Designing a minibinder against Campylobacter ecotin

A methionine sits on a loop of Campylobacter ecotin, just past the end of a strand, offering a long, flexible, nonpolar side chain at the site studied here. The binder is a 63-residue miniprotein. All structures are computed rather than measured, as is each verdict on whether a mutation strengthens binding, weakens it or leaves it alone.

Target sequence: MRKILSFLAAATLMFGAEAMQMNVIKLKPMKAPLWDFKVEVVFAKKMQADCNYQFLLGGQMEEKNSAKFGDYYEFTGGDEVATSLMLCPDDKKRLKEIEYEFKPILPYTGGASDIKILAPKDVIVKYRLYEKFEEKNAKVEK

Starting binder sequence: VSLADRPVPVAILDGSGRVVFAVEVTGDEIRVLYSSFSDEDREIFERAARIAAERYLEERRRQ

In silico complex, binder last:
Amino acid sequence: MRKILSFLAAATLMFGAEAMQMNVIKLKPMKAPLWDFKVEVVFAKKMQADCNYQFLLGGQMEEKNSAKFGDYYEFTGGDEVATSLMLCPDDKKRLKEIEYEFKPILPYTGGASDIKILAPKDVIVKYRLYEKFEEKNAKVEK
Amino acid sequence: VSLADRPVPVAILDGSGRVVFAVEVTGDEIRVLYSSFSDEDREIFERAARIAAERYLEERRRQ
């Protein structure tokens, strides 16, 4: 396989890197129990858009393993955008980070392992860290 | 009069920026203005349209 890619490599090198890249989330060790923390992963693209609200449709993430990366996730998503169509104060479009509606929640692994997410190069991978704030029993309703 | 009672127009755009689905969302009701997709995708796009309308209205309520 590398011989065909090597002959065509001059042309493919002209197009730059592959469509995918590996994103790494490094989590620090915590003194509190790790199960009190959660990681929300957010996927986005930078796109020109007006003042309306937009989000990208689709999005899915699969667990994978390879010799090159070990255990990792692969994100795939489409290009469809939902947008409201309200009148904006101006007609200008701005570069915006438009998020996929899909936002998976992952366990907090601490320093034991990194979270690796293979995603298209035009996809920005962000994460949000949550800590359990309060735990109480719900009231029973008659 | 509630903002949730006014129709919120929403579009779904493909990767080239073309409108493939357009609706007005009023509360729980959806009025389809345009659709270029089969019935298989309609439920997905209607769900997306409800989300877009709800988030737009939420943004309006903050200010």

In the starting model, the binder's first strand runs along the target, with backbone hydrogen bonds joining binder Pro9, Ala11 and Leu13 to target Leu85, Thr83 and Val81, respectively. Binder Ile12 lies against target Leu57 and Ala82. From the binder's helix, Phe45, Ala48, Ile51 and Ala52 cover the target's hydrophobic Phe55 and Leu57. On the same helix, Arg47 forms a salt bridge with target Glu101, Arg55 hydrogen bonds to target Tyr53, and Tyr56 rests on target Ser84 and that methionine, Met86. Every mutation below is in the binder.

1. What does Pro9Val/Leu13Ile do to the starting design? Predicted binding is about the same, and neither mutation is kept. On the binder's first strand, Val9 retains proline's backbone hydrogen bond and packing with target Leu85 but loses touch with Met86. Ile13, like leucine, bonds to target Val81 and lies against Thr83. The pairing uses backbone atoms, which may explain why it survives both swaps.

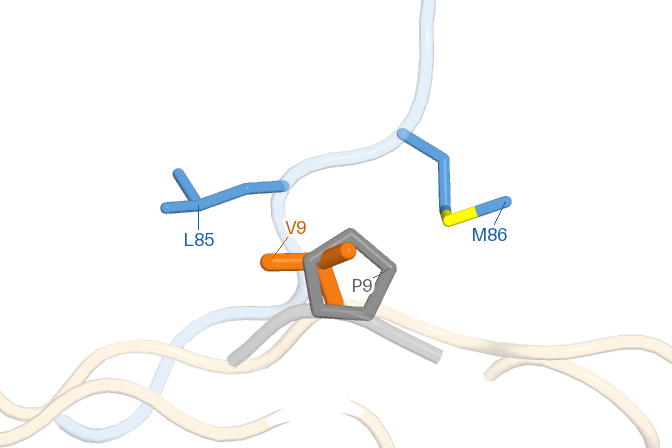
Pro9Val beside target Leu85 and Met86, with the old side chain gray, the new one orange and target residues blue. The close-ups each come from a single predicted structure, whose polar contacts are dashed; some don't hold up in repeat predictions, and the text doesn't count them.

2. How does Tyr56Arg fare? It strengthens predicted binding, making this candidate the best design so far. Arginine lies against target Ser84 and Met86 as tyrosine does, while binder Pro9 loses its contact with Met86. Arginine's long hydrocarbon stem can suit a methionine neighbor, but the contacts do not explain the gain.

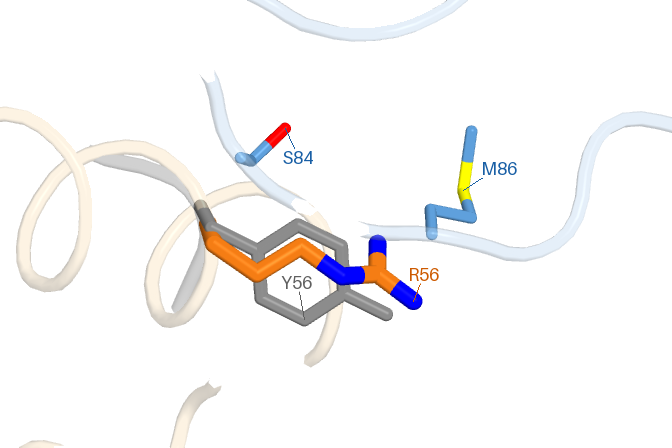
Tyr56Arg with target Ser84 and Met86.

3. Does Phe37Pro make a difference? Yes, computed binding is stronger, and Pro37 is carried forward. Neither residue makes lasting contact with the target from this binder loop. Proline restricts the backbone and might steady the loop, an indirect effect that can only be inferred.

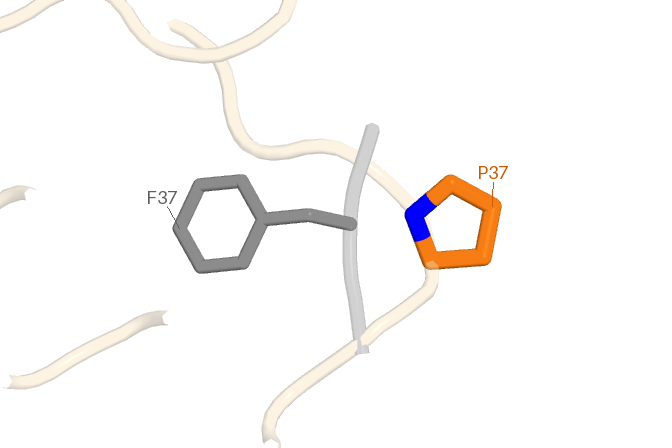
Phe37Pro, with no target residue near enough to draw.

4. What follows from Ile12Phe/Glu40Asp? Binding is predicted to be far weaker, and the pair is dropped. Beforehand, binder Ile12 fits against target Leu57 and Ala82, while Glu40 on the helix has no regular partner. Afterward, the binder cannot be placed with confidence. A phenyl ring may crowd the space at position 12, though the two mutations are not tested separately.

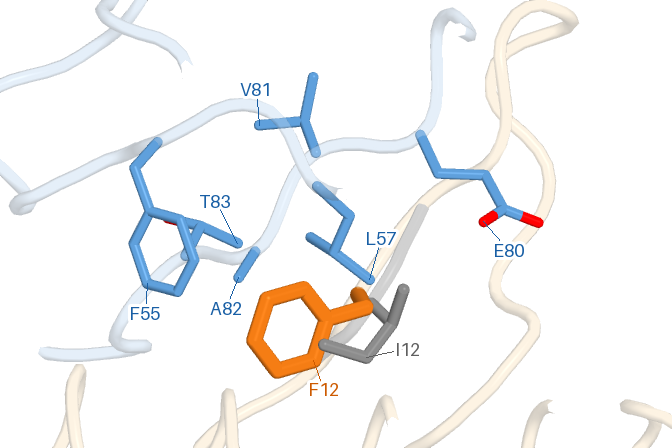
Ile12Phe among target Phe55, Leu57, Glu80, Val81, Ala82 and Thr83.

5. What happens when Arg42Glu reverses a charge? Modelled binding holds level, so the best design so far keeps Arg42. Neither side chain engages the target steadily from this helix position, which probably explains the indifference to charge.

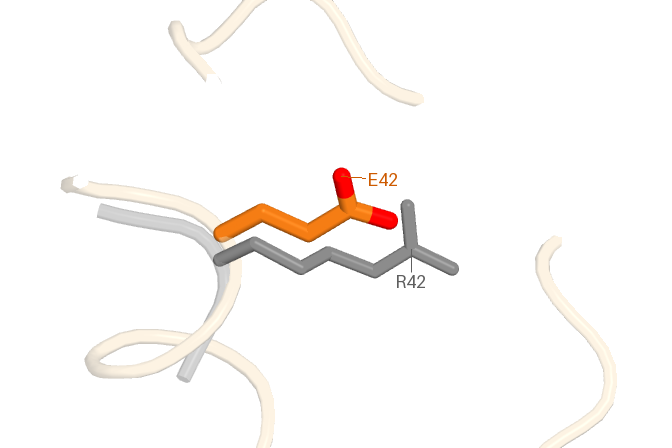
Arg42Glu, with no target residue within drawing range.

6. How does the design respond to Ile12Thr/Ile51Glu? Its predicted binding becomes much weaker, and both isoleucines stay. Binder Ile12 touches target Leu57 and Ala82, and binder Ile51 touches target Phe55, whereas the candidate has no reliable bound arrangement. A smaller, polar threonine and a charged glutamate plausibly suit this oily surface poorly, but their shares of the loss are unknown.

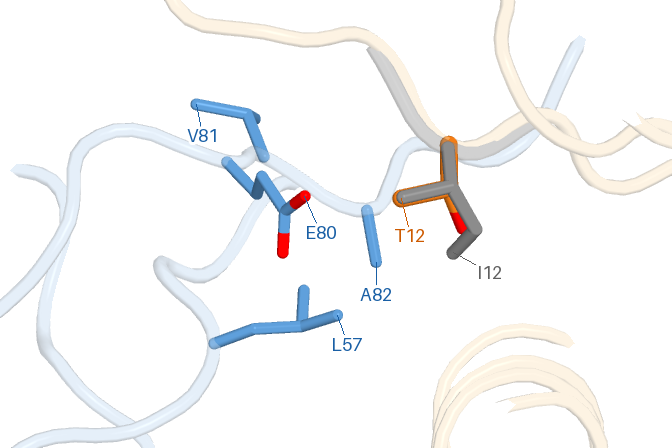
Ile12Thr near target Leu57, Glu80, Val81 and Ala82.

7. What is the effect of Arg55Val? Far weaker binding is predicted, and the mutation is discarded. In the best design so far, binder Arg55 lies against the target's Tyr53; with valine, the binder's placement is uncertain. Valine may be too short to reach that tyrosine, and its branching close to the backbone is also less favorable in a helix.

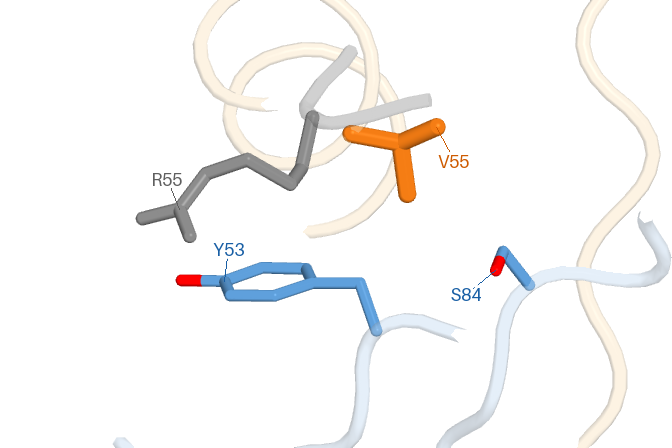
Arg55Val beside target Tyr53 and Ser84.

8. Where does Val20Ile/Arg56Trp lead? To stronger predicted binding, and both mutations join the best design so far. On the binder's second strand, the longer Ile20 reaches target Glu80, where valine has no steady contact. Trp56 takes over arginine's place against target Ser84 and Met86, and its broad ring should suit methionine. Either mutation, or both, could supply the gain.

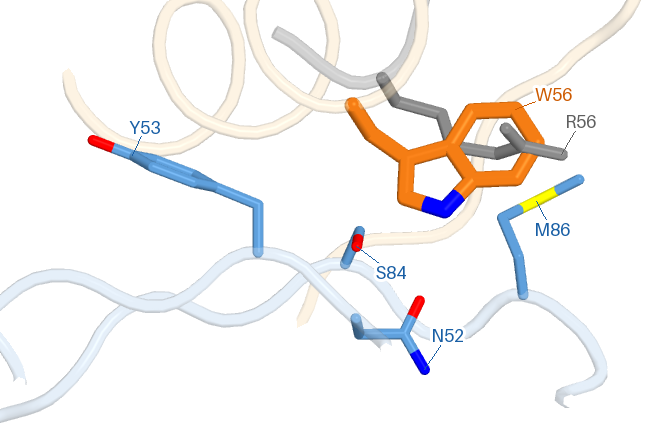
Arg56Trp with target Asn52, Tyr53, Ser84 and Met86.

9. What does Arg42Glu do in this new background? It leaves computed binding essentially unchanged and is not adopted. Binder position 42 still has no lasting target partner. Farther along the helix, Trp56 picks up contacts with target Cys51 and Asn52, so additional contacts need not mean a better prediction.

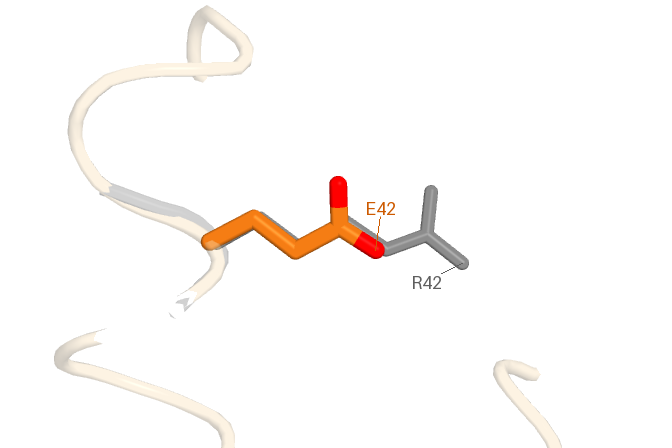
Arg42Glu on the binder, with no target residue close enough to show.

10. How does Ala52Trp turn out? Predicted binding is far weaker, so alanine remains. Ala52, on the binder's helix, only grazes target Tyr53, Phe55, Ala82 and Ser84, and the tryptophan candidate yields no trustworthy complex. Light contact with surrounding residues probably marks a tight space here, with room for a methyl group but not a double ring.

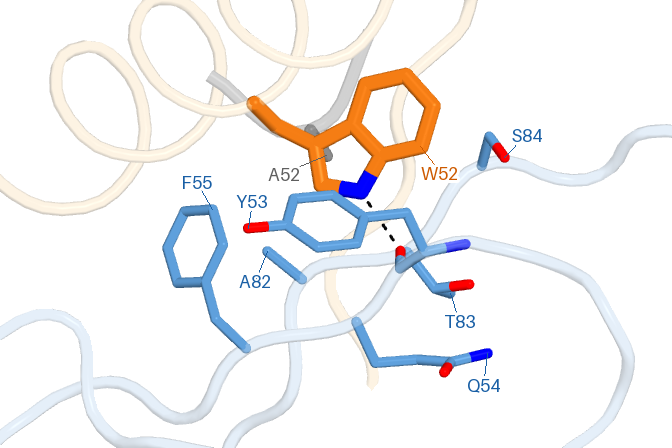
Ala52Trp among target Tyr53, Gln54, Phe55, Ala82, Thr83 and Ser84.

11. What comes of Asp41Gly/Trp56Arg? The candidate has weaker modelled binding and is set aside. Binder Arg56 keeps tryptophan's contact with target Met86 but not with Ser84, and binder Pro9 loses Met86. Position 41 has no steady target contact either way, although glycine could loosen the binder's helix. Reduced packing and added flexibility are both possible causes.

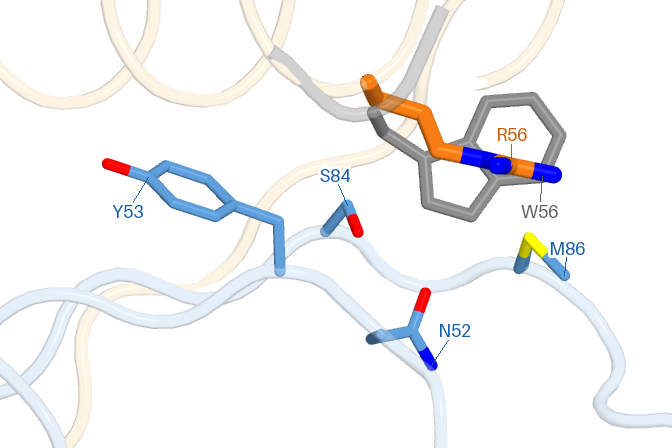
Trp56Arg near target Asn52, Tyr53, Ser84 and Met86.

12. Does Glu40Tyr shift the prediction? Not appreciably: expected binding is similar, and Glu40 is retained. Neither glutamate nor tyrosine holds a contact with the target from this part of the binder's helix, so the added ring apparently has little to contribute.

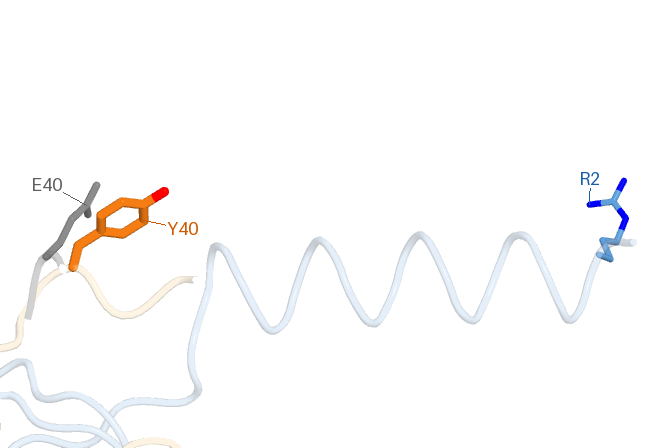
Glu40Tyr with target Arg2.

13. What about Val10Ala/Trp56Leu? Predicted binding stays about where it is, and the best design so far is unchanged. Binder Ala10, like valine, just brushes target Thr83, Ser84 and Leu85, while Leu56 preserves the packing against target Ser84 and Met86. Elsewhere, binder Ala52 gains contact with target Ala82 and Thr83, and binder Ile20 loses target Glu80. Leucine seems an adequate nonpolar partner for the methionine, at least alongside Ala10.

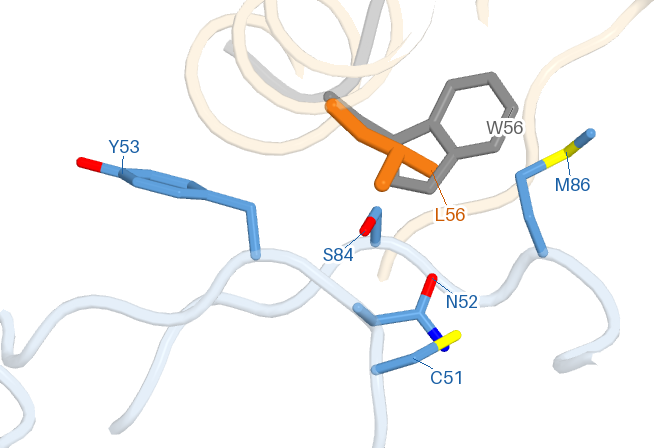
Trp56Leu with target Cys51, Asn52, Tyr53, Ser84 and Met86.

14. How does Val10His compare? It gives much weaker computed binding and is rejected. Binder Val10 makes only glancing contact with target Thr83, Ser84 and Leu85, yet with histidine no dependable binding position emerges. Position 10 lies between two residues that hydrogen bond to the target's backbone, so a larger, polar ring might disturb that pairing.

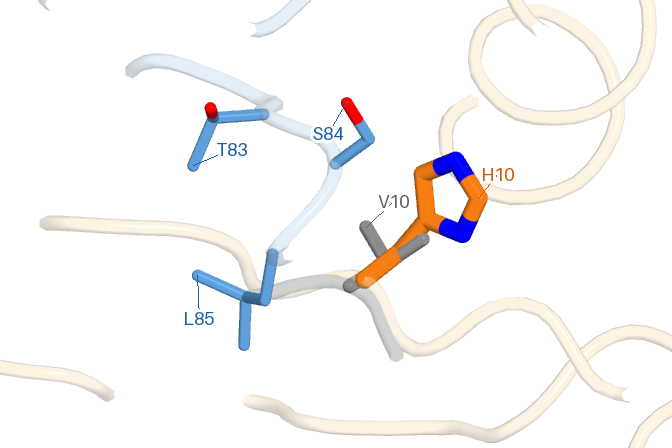
Val10His beside target Thr83, Ser84 and Leu85.

15. What results from Pro9Leu/Ser36Gly? Predicted binding is stronger, and this candidate becomes the best design so far. Binder Leu9 keeps the backbone hydrogen bond and packing with target Leu85 but gives up proline's contact with Met86. Binder loop position 36 has no steady target contact before or after. Leucine may suit the strand better, or glycine may ease the loop's turn; the contacts alone do not account for the improvement.

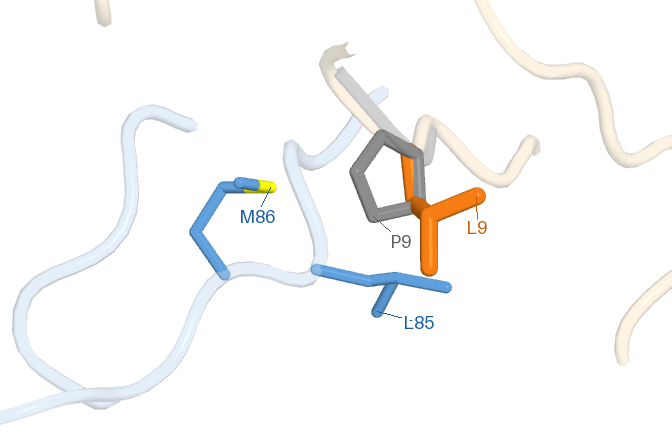
Pro9Leu beside target Leu85 and Met86.

16. How do the mutations in Val10His/Trp56Leu behave together? Modelled binding is far weaker, and neither is kept. The complex is too uncertain to say what becomes of binder Val10's light touch on target Thr83, Ser84 and Leu85, or Trp56's packing against target Ser84 and Met86. Histidine is the likelier cause, since it produces a large loss alone, whereas Leu56 is tolerated with Ala10.

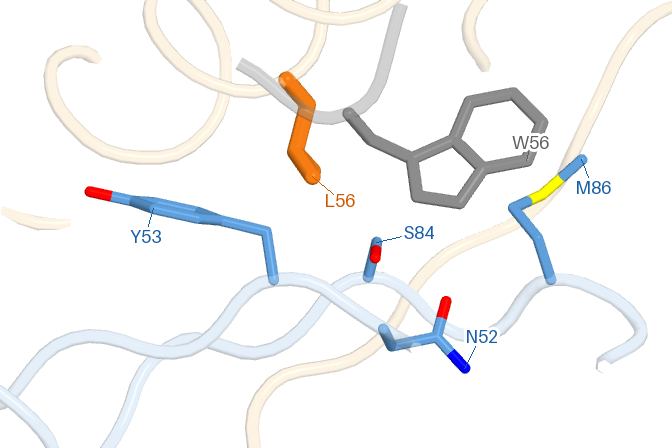
Trp56Leu near target Asn52, Tyr53, Ser84 and Met86.

17. What does Ala49Met bring? Much weaker predicted binding, so Ala49 stays. Neither residue contacts the target steadily from this helix position. On the binder's strand, Val10 gains packing against target Thr83 and Ser84, and Ile12 against target Leu57, which does not explain a loss. The longer side chain may instead disturb how the binder's helix and strands fit together.

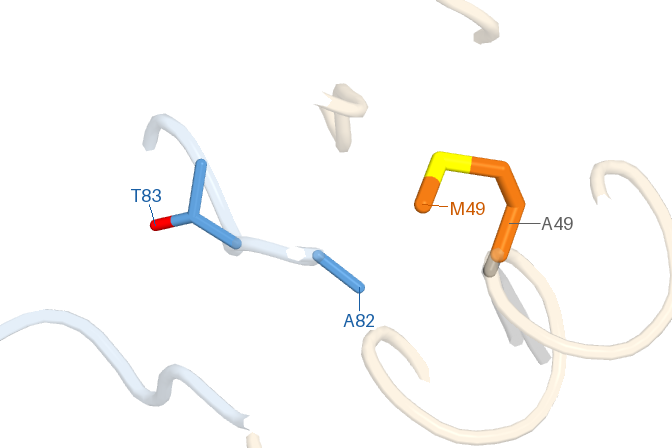
Ala49Met with target Ala82 and Thr83.

18. Does Arg42Glu matter with Leu9 and Gly36 in place? Once again predicted binding is about equal, and Arg42 is kept. Neither residue has a persistent target contact. The same result in three backgrounds suggests that the sign of this binder charge matters little.

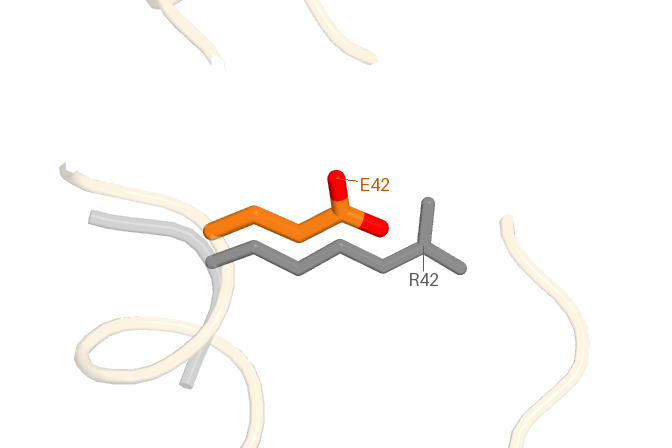
Arg42Glu, with the target too distant for any residue to be drawn.

The best design overall is candidate 15, whose predicted binding is far stronger than that of the start and whose interface is modelled with confidence. Relative to the start, it carries Pro9Leu/Val20Ile/Ser36Gly/Phe37Pro/Tyr56Trp.

Final binder sequence: VSLADRPVLVAILDGSGRVIFAVEVTGDEIRVLYSGPSDEDREIFERAARIAAERWLEERRRQ

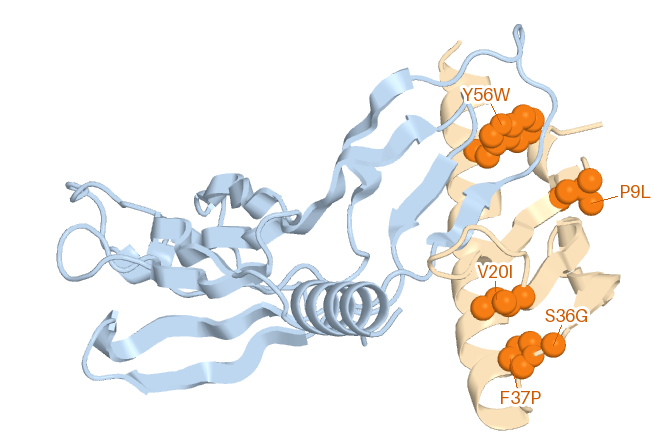
The whole final complex, with the target pale blue, the binder pale orange and side chains that differ from the start as orange spheres.

The predictions favor a binder that pairs a strand with the target's backbone and lays a helix over the neighboring hydrophobic patch. Binder Leu9, Ala11 and Leu13 supply backbone hydrogen bonds to target Leu85, Thr83 and Val81, together with nonpolar packing. Binder Val8 meets target Met86, Ile12 meets target Ala82, and Ile20 reaches target Glu80. Position 12 appears to want a medium aliphatic side chain, and position 10 a small nonpolar one such as valine or alanine.

On the helix, the favored design keeps nonpolar Phe45, Ala48 and Ile51 over target Phe55 and Leu57, positive Arg47 opposite target Glu101, and long Arg55 against target Tyr53. Binder position 56 calls for a side chain that covers target Ser84 and Met86, as tryptophan does and leucine can. The binder's loop is favored with Pro37 and, as tested alongside Leu9, Gly36, while positions 40 and 42 tolerate the single mutations tried.

The predictions argue against bulk at binder Ala49 or Ala52, histidine at position 10 and valine at position 55. On the less direct evidence of paired mutations, they also disfavor an aromatic or polar residue at position 12 and a negative charge at position 51.